# Fitting a helical minibinder to a biotin carboxyl carrier protein

How can a bundle of helices cover a surface of strands and loops where greasy side chains lie beside charged ones? Burying nonpolar surface is favorable, but stripping water from a charge is costly unless a partner takes its place. Our target, the biotin carboxyl carrier protein of acetyl-CoA carboxylase from the PVC group of bacteria, poses this problem to an 85-residue minibinder.

Target sequence: MKKNDLSVFEIEKDGFRLKLQKDPATQSAAATSPAGSSPSQTETTISETAPSTPQSVESLLLREIVSPMVGTFYRSGSPDGPPFVDVGKTVTEDTVVCIIEAMKVMNEIKAETGGVIAEVVAENGKPVQFGQVLFRVR

Starting binder: PFYLYNVENAIRAVEFFMRRYGYESYIIERNLSRLRELLAMYSESSRGLMIDSLRNIRRELRKSKIKPAEYPINYLENLIKLMQQ

Predicted complex (target, then binder):
């Protein structure tokens, strides 16, 4: 049964533990818990629960609020007003997060998702394109 | 005419909406194709035909009942008003 690398993923099986693959030939320390058996592998504990390290997965799990139109991005409804949202604010699907101005009309953009604003990506007063990321949400 | 850029952006806004939210409509696709033909062969009579196609698309988007459809709908409304001035 030499080629178990494949199975790492599916047969685990037993829950969702994942994928892993040992080094082809050298899971020497890694895969077999030698511990000698220690572990760089135990792997397994590699950093944590194998499946996903928080930082990579967190980056992939952030949802993005993107521009549905071409226009100019504004963070507030008036020059003197506070921004609609900032990092740390909780939003729901209907929360207005910004304005995109197009053809002299201000369009309020809603978050379309719930969560906490993790980053304001677009810059106030600058043009944005279709699908350009405006905010990231955790 | 100045609004041709906005018609092109309207096509892209509708296509963006359809891809992002998985909304499909044969009526919309046919009218988008019509708009592209009219853009390629613009004449003074094309404006009225473009407005008709934009209105057909707007009507179909309203049927979707998908909240983010408000963005392409509003864009189409503002564009139609601009083209009728």
């Amino acid at each position: 049964m030499k080629k178990n690398d494949l199975s790492v993923f599916e047969i685990e099986k037993d829950g969702f533990r994942l994928k892993l693959q040992k080094d082809p030939a050298t899971q020497s320390a890694a895969a077999t818990s030698p511990a000698g058996s220690s572990p760089s592998q135990t792997e397994t504990t590699i950093s944590e629960t194998a499946p996903s390290t928080p930082q990579s997965v967190e980056s992939l799990l952030l949802r993005e609020i993107v521009s549905p139109m071409v226009g100019t991005f504004y963070r507030s409804g008036s020059p003197d007003g506070p921004p609609f949202v900032d990092v740390g604010k909780t939003v729901t699907e209907d929360t207005v997060v910004c304005i995109i101005e197009a053809m002299k009309v201000m369009n309020e953009i809603k978050a379309e998702t719930g969560g906490v604003i993790a980053e304001v990506v677009a810059e106030n007063g600058k043009p944005v394109q279709f699908g350009q990321v405006l905010f990231r949400v955790r | 005419p100045f609004y041709l850029y906005n018609v092109e952006n309207a096509i892209r806004a509708v296509e963006f909406f359809m891809r992002r939210y998985g909304y499909e409509s044969y009526i919309i696709e046919r009218n988008l194709s019509r708009l592209r033909e009219l853009l390629a062969m613009y004449s003074e009579s094309s404006r009225g035909l473009m407005i008709d196609s934009l209105r057909n698309i707007r009507r179909e988007l309203r049927k979707s009942k998908i909240k983010p459809a408000e963005y392409p709908i509003n864009y189409l409304e503002n564009l139609i008003k601009l083209m009728q001035q």

All structures and binding outcomes here are computed, not measured in the lab. Each step makes mutations in the template, meaning the best binder so far, and compares the result with it.

## Step 1: P68K and L79F

Is predicted binding gained or reduced with P68K and L79F? Greatly reduced, so the template stays.

On the binder's helix 4, Pro68 rests against target Glu112 and Leu79 against target Met103. The variant has no reliable docked position. Phenylalanine may crowd the methionine, but the two mutations cannot be judged separately.

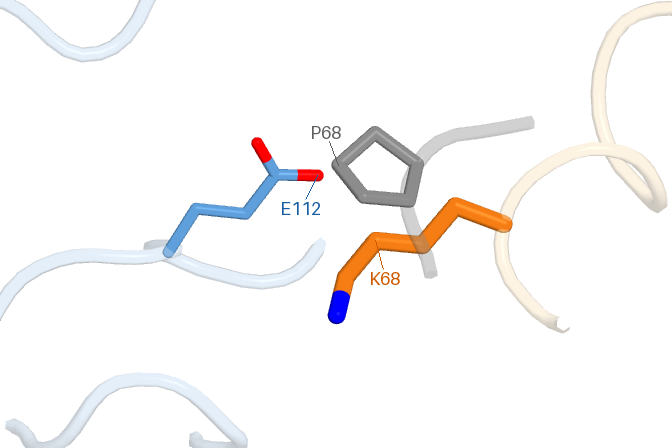
P68K beside target Glu112, with the old side chain gray, the new one orange and target residues blue. Throughout, dashed lines are the polar contacts of just the one model drawn; the description keeps to bonds found in a majority of the models.

## Step 2: N6Y, A13G and S33A

Are N6Y, A13G and S33A predicted to enhance affinity, reduce it or leave it alone? They enhance it greatly, and all three enter the template.

On helix 1, Tyr6 meets target Met103 as asparagine did, probably offering it a broader nonpolar face. Gly13 only grazes target Phe130, where alanine made firm contact. Position 33 on helix 2 stays clear of the target. The gain belongs to the set, and comes despite binder Glu70 losing its salt bridge to target Lys110.

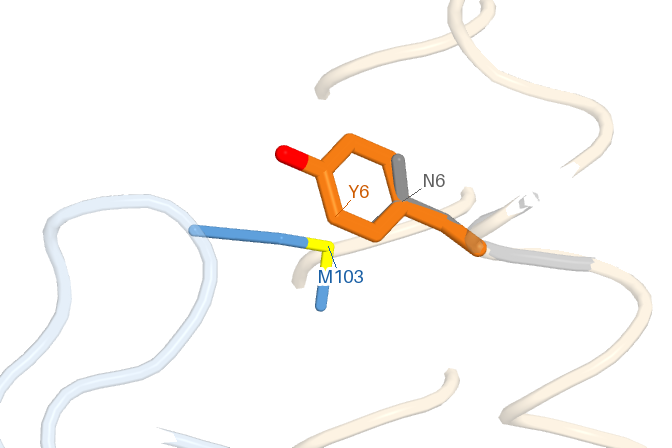
N6Y at target Met103, with the old binder laid onto the new pose.

## Step 3: E15L and R20F

What binding outcome is predicted for E15L and R20F? Severely impaired binding, and both are dropped.

On helix 1, Glu15 has no lasting target contact, while Arg20 brushes target Val66 and Glu112. The variant finds no dependable pose. Losing a positive charge near Glu112 could matter, but such faint contacts explain little.

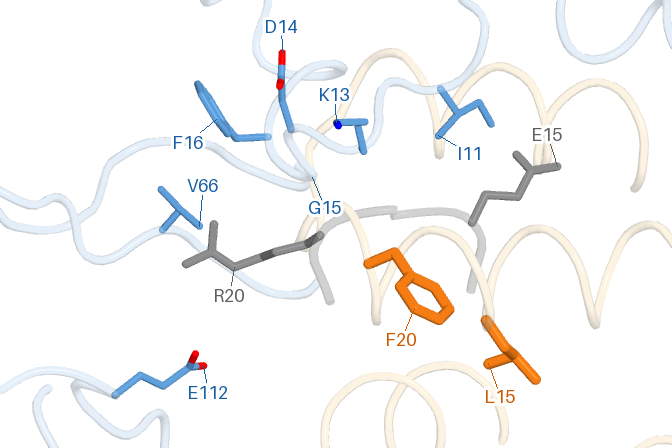
R20F and E15L laid onto the template's pose, with target residues including Val66 and Glu112.

## Step 4: E15Q and L82A

Is the E15Q, L82A variant predicted to outperform the template? No, it falls far short and is set aside.

Leu82, near the end of helix 4, lightly touches target Met103, and alanine would shorten that nonpolar reach. Binder Glu15 again loses its charge, away from the interface. With no convincing pose for the variant, the cause remains open.

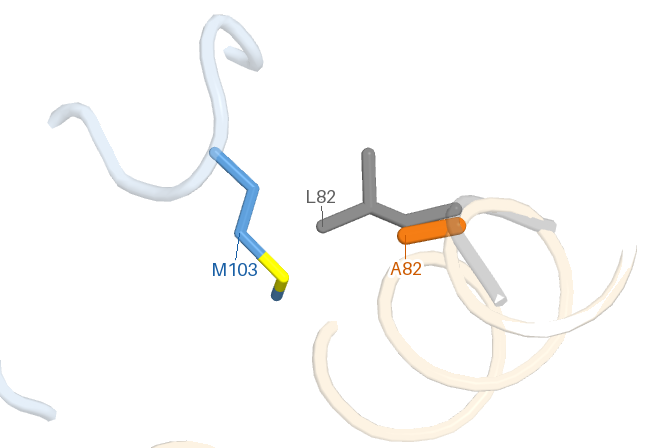
L82A near target Met103, laid onto the template's pose.

## Step 5: F16K and R19F

Is the F16K, R19F variant a stronger or weaker predicted binder? Much weaker, so the template stands.

Phe16 on helix 1 lies across target Pro68, Phe130 and Gly131. Lysine keeps only Phe130, the binder shifts, and its Arg12 loses hold of that same ring. Position 19 makes no steady contact either way. A flexible, charged chain seems a poor cover for this nonpolar patch.

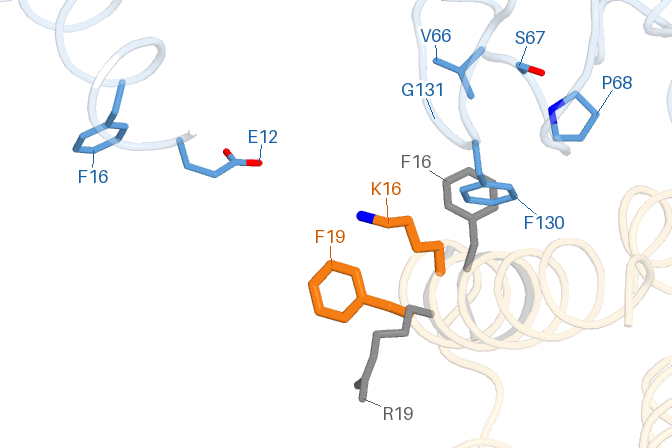
F16K and R19F, with target residues including Pro68, Phe130 and Gly131.

## Step 6: I11V, L76I and K81R

Do I11V, L76I and K81R raise or lower predicted binding? They raise it, and all three are carried forward.

Position 11 is on helix 1, and positions 76 and 81 are on helix 4. None holds a target contact before or after, so the contacts do not explain the gain. These conservative mutations might adjust how the binder's own helices fit together.

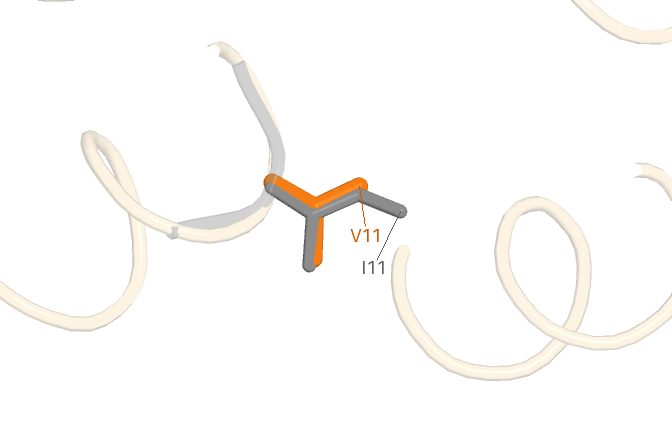
I11V, with the old binder laid onto the new pose and no target residue near enough to draw.

## Step 7: G13A, E70Y and R81K

How would you classify the predicted effect of G13A, E70Y and R81K on affinity? Strongly affinity-reducing, and none is kept.

Ala13 regains firm contact with target Phe130. On helix 4, Tyr70 gives up glutamate's light touch on target Lys110, and position 81 remains off the interface. The pose shifts, and target Met69 trades binder Tyr75 for Tyr71. Even a methyl group at position 13 may push the helix aside, though the lost charge at 70 could also contribute.

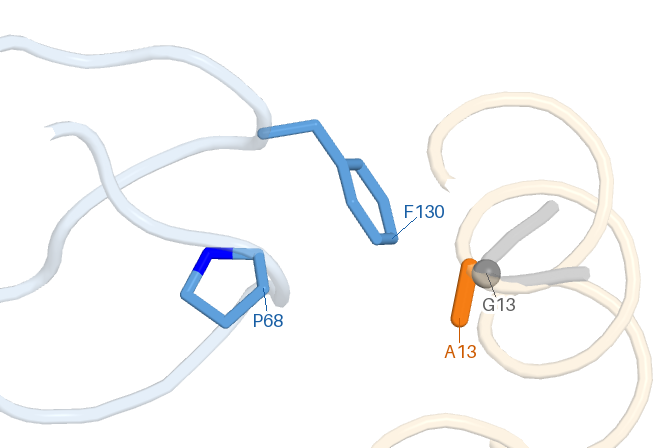
G13A beside target Pro68 and Phe130.

## Step 8: R20K, A40N and Y71K

How does modelled binding respond to R20K, A40N and Y71K? It is badly impaired, leaving the template unchanged.

Tyr71 on helix 4 does two jobs: its ring lies against target Pro68 and Ile109, and it hydrogen-bonds to the backbone of target Lys110. Lysine is unlikely to do both. However, binder Arg20 also leans on target Val66, and position 40 changes on helix 2, off the interface. The variant cannot be docked with confidence, so Tyr71 is only the leading suspect.

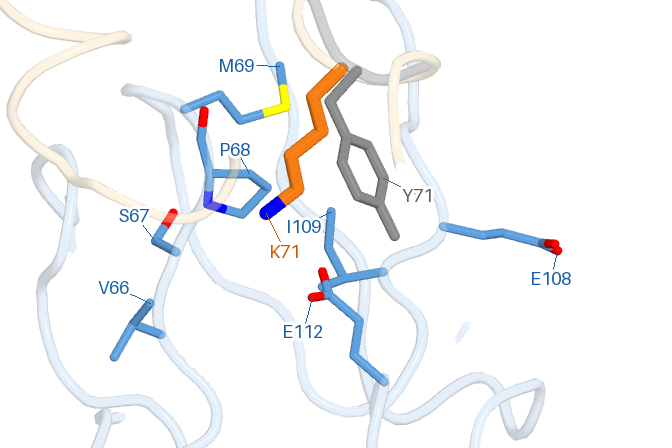
Y71K laid onto the template's pose, with target residues including Pro68 and Ile109.

## Step 9: P1Q, Y75M and L82W

Would you expect P1Q, Y75M and L82W to beat the template? The prediction puts them far behind, and they are discarded.

Tyr75 on helix 4 spans target Met69, Ala102 and Met103, a surface that may suit its particular ring shape. Tryptophan adds bulk where Leu82 skims target Met103, while binder Pro1 has no steady contact. No trustworthy pose emerges to show which mutation matters.

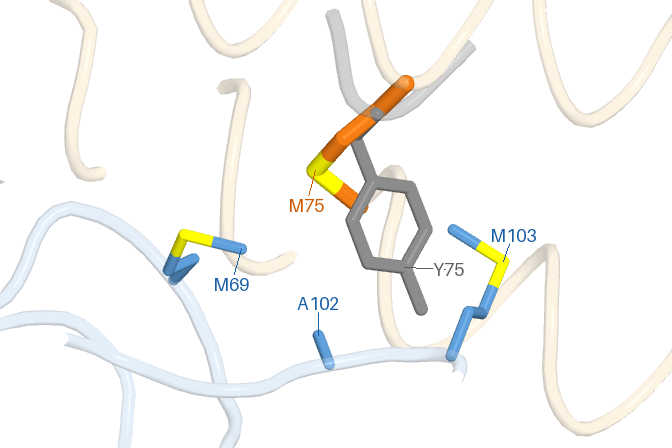
Y75M laid onto the template's pose, beside target Met69, Ala102 and Met103.

## Step 10: N9Q and E70Y

Do N9Q and E70Y make a stronger or weaker predicted binder? Weaker, so neither is adopted.

On helix 1, Gln9 grazes target Val70 and Phe130 just as asparagine does, still presenting a polar amide to nonpolar neighbors. Binder Tyr70 again loses touch with target Lys110. Its appearance in another weaker variant suggests that an acid suits this position better.

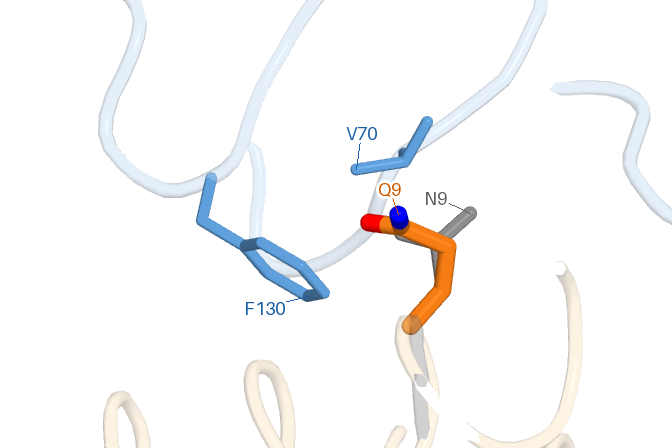
N9Q near target Val70 and Phe130, with the old binder laid onto the new pose.

## Step 11: A40R, K67M and Y75W

Is binding predicted to rise or fall with A40R, K67M and Y75W? It falls sharply, and the template stays.

Lys67 on helix 4 forms a salt bridge with target Asp94. Uncharged methionine cannot, and merely brushes target Glu112. Binder Trp75 keeps tyrosine's partners, target Met69, Ala102 and Met103, while Arg40 stays off the interface. The missing bridge is the clearest explanation, although the larger ring may also fit less well.

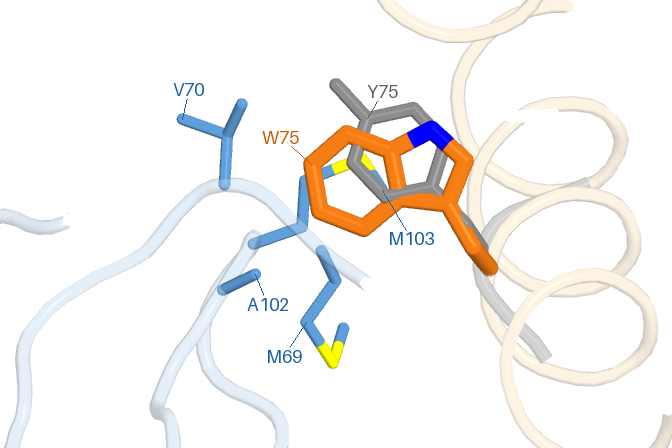
Y75W with target Met69, Val70, Ala102 and Met103, the old binder laid onto the new pose.

## Step 12: F16W, P68D and N78T

Are F16W, P68D and N78T enhancing, reducing or neutral for predicted affinity? Strongly reducing, so all are dropped.

Binder Trp16 keeps phenylalanine's contacts and adds target Val66. On helix 4, Thr78 keeps target Val105 and adds Met103. But binder Asp68 puts a negative charge beside target Glu112, and binder Tyr21 loses its hydrogen bond to that glutamate. Repulsion plausibly outweighs the added packing.

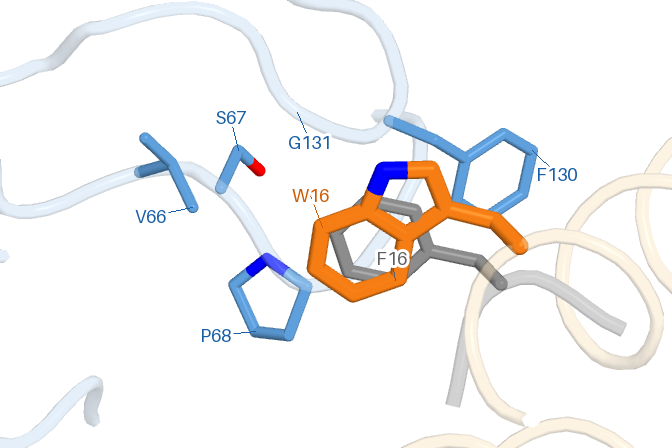
F16W among target Val66, Ser67, Pro68, Phe130 and Gly131.

## Step 13: R19E, A33S and P68G

What happens to predicted binding with R19E, A33S and P68G? It is essentially unchanged, and the template is retained.

Binder positions 19 and 33 stay out of steady contact, and Gly68 only skims target Glu112. Proline's packing there therefore seems dispensable, which suggests that its loss alone does not explain steps 1 and 12.

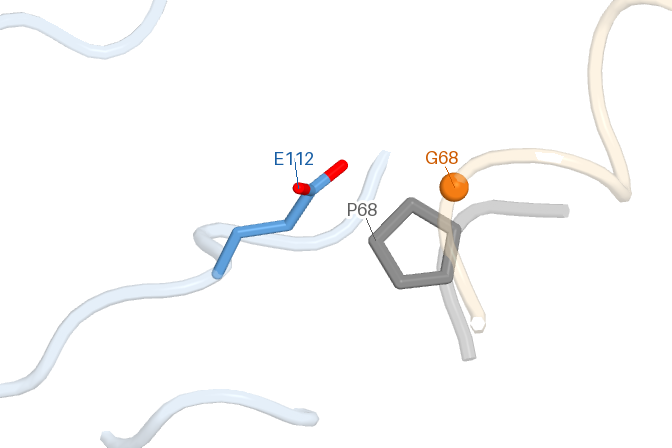
P68G beside target Glu112.

## Step 14: N9L and M41N

Is the N9L, M41N variant modelled to outperform the template? Yes, and it becomes the new template.

Where Asn9 only grazes target Val70 and Phe130, leucine settles against Val70. Matching one nonpolar side chain with another is the likely benefit, particularly as glutamine made no firmer contact. Position 41 sits in a binder loop without steady target contact, but an indirect contribution remains possible.

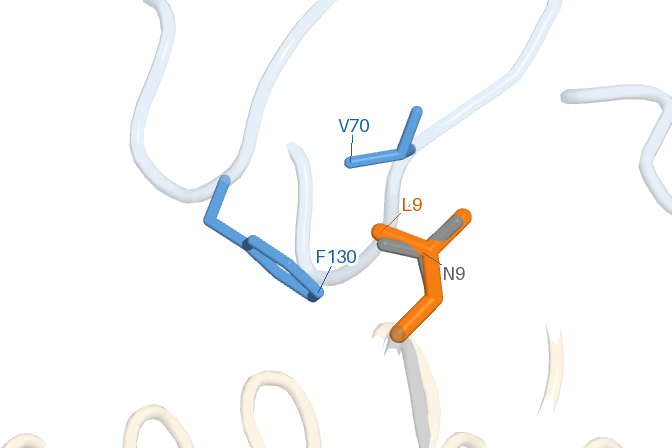
N9L near target Val70 and Phe130, with the old binder laid onto the new pose.

## Step 15: F2A, K67R and P68G

Is predicted binding stronger or weaker with F2A, K67R and P68G? Neither: it is about level, so the template stands.

Binder Arg67 keeps the salt bridge to target Asp94 and adds one to Glu93. Gly68 loosens contact with target Glu112, and position 2 on helix 1 remains off the interface. As the pose shifts, binder Arg20 pairs with Glu112 but Leu82 leaves target Met103. The new charge pairs may simply offset the lost packing.

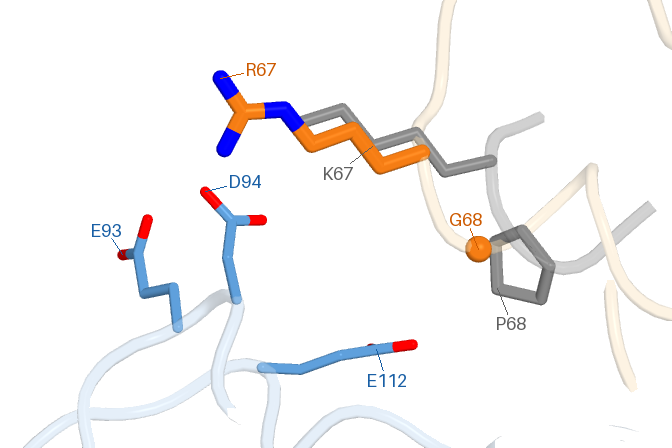
K67R and P68G with target Glu93, Asp94 and Glu112.

## Step 16: L9M and G13M

Do L9M and G13M bring a predicted gain or loss in binding? A large loss, and neither is kept.

Binder Met9 still meets target Val70. Met13 presses against target Met69 and Phe130, where glycine leaves room, and the pose shifts. As in step 7, a side chain at 13 accompanies displacement, suggesting that helix 1 needs to approach closely here.

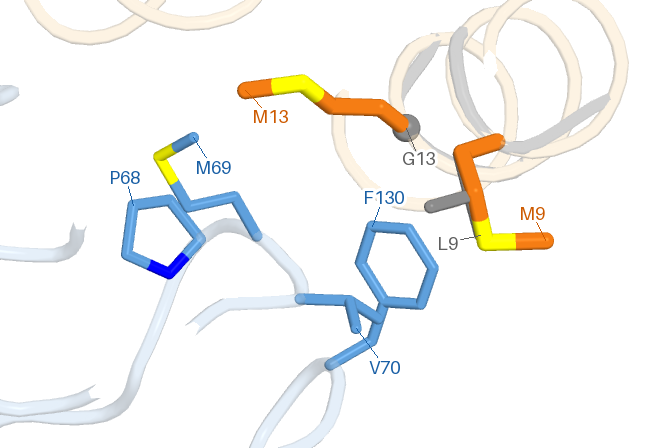
L9M and G13M near target Pro68, Met69, Val70 and Phe130, with the old binder laid onto the new pose.

## Step 17: L9I, Y21E and E70T

Which way do L9I, Y21E and E70T move predicted affinity, if at all? Far downward, so the template stays.

Binder Ile9 preserves contact with target Val70. Glu21 on helix 1 loses tyrosine's hydrogen bond to target Glu112, which it would tend to repel. Thr70 loses the salt bridge to target Lys110, present again in this template. The pose shifts and binder Pro68 leaves Glu112. The lost polar links are likelier causes than the isoleucine.

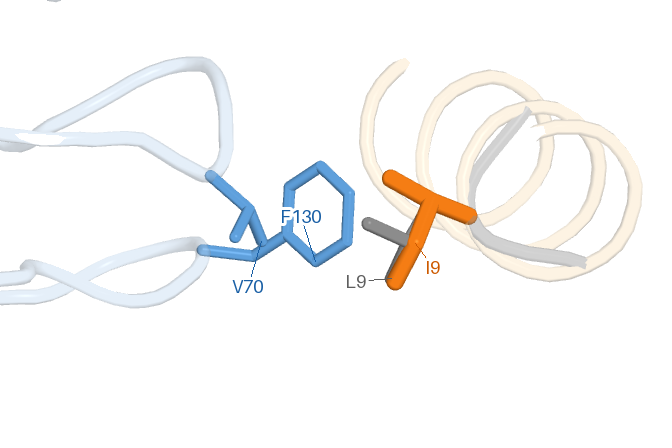
L9I near target Val70 and Phe130, with the old binder laid onto the new pose.

## What this target wants from a binder

The best design comes from step 14 and carries N6Y, N9L, I11V, A13G, S33A, M41N, L76I and K81R. It is predicted to bind far better than the starting binder, with a confidently modelled interface.

Final binder: PFYLYYVELAVRGVEFFMRRYGYESYIIERNLARLRELLANYSESSRGLMIDSLRNIRRELRKSKIKPAEYPINYIENLIRLMQQ

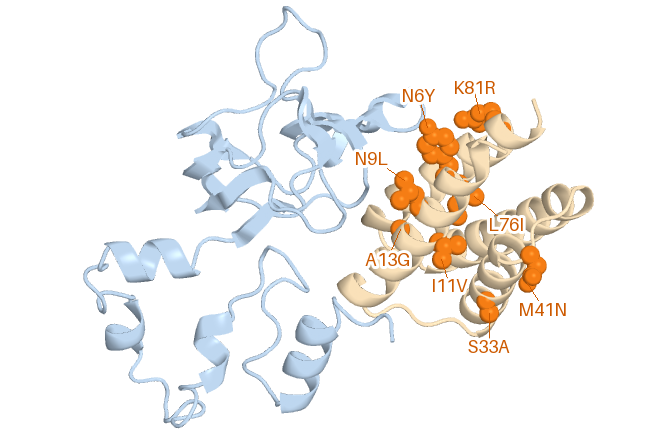
The final complex, with the target pale blue, the binder pale orange and side chains that differ from the start as orange spheres.

Mutations always came in groups, so each preference is an inference. On the binder's helix 1, the predictions favor tyrosine at 6 against target Met103, leucine at 9 against Val70, and phenylalanine at 16 over Pro68, Phe130 and Gly131. Binder Arg12 also rests on that phenylalanine of the target, while glycine at 13 leaves it room.

On helix 4, they favor tyrosine at 71 for target Pro68, Ile109 and the Lys110 backbone, and tyrosine at 75 for Met69, Ala102 and Met103. Binder Leu79 and Leu82 add nonpolar cover for target Met103, and Asn78 meets target Val105.

For the target's charges, the predictions favor lysine or arginine at binder position 67 facing Asp94, glutamate at 70 facing Lys110, and tyrosine at 21 hydrogen-bonding to Glu112. They disfavor acids near target Glu112, lysine in place of the central aromatic rings, and added bulk at binder position 13.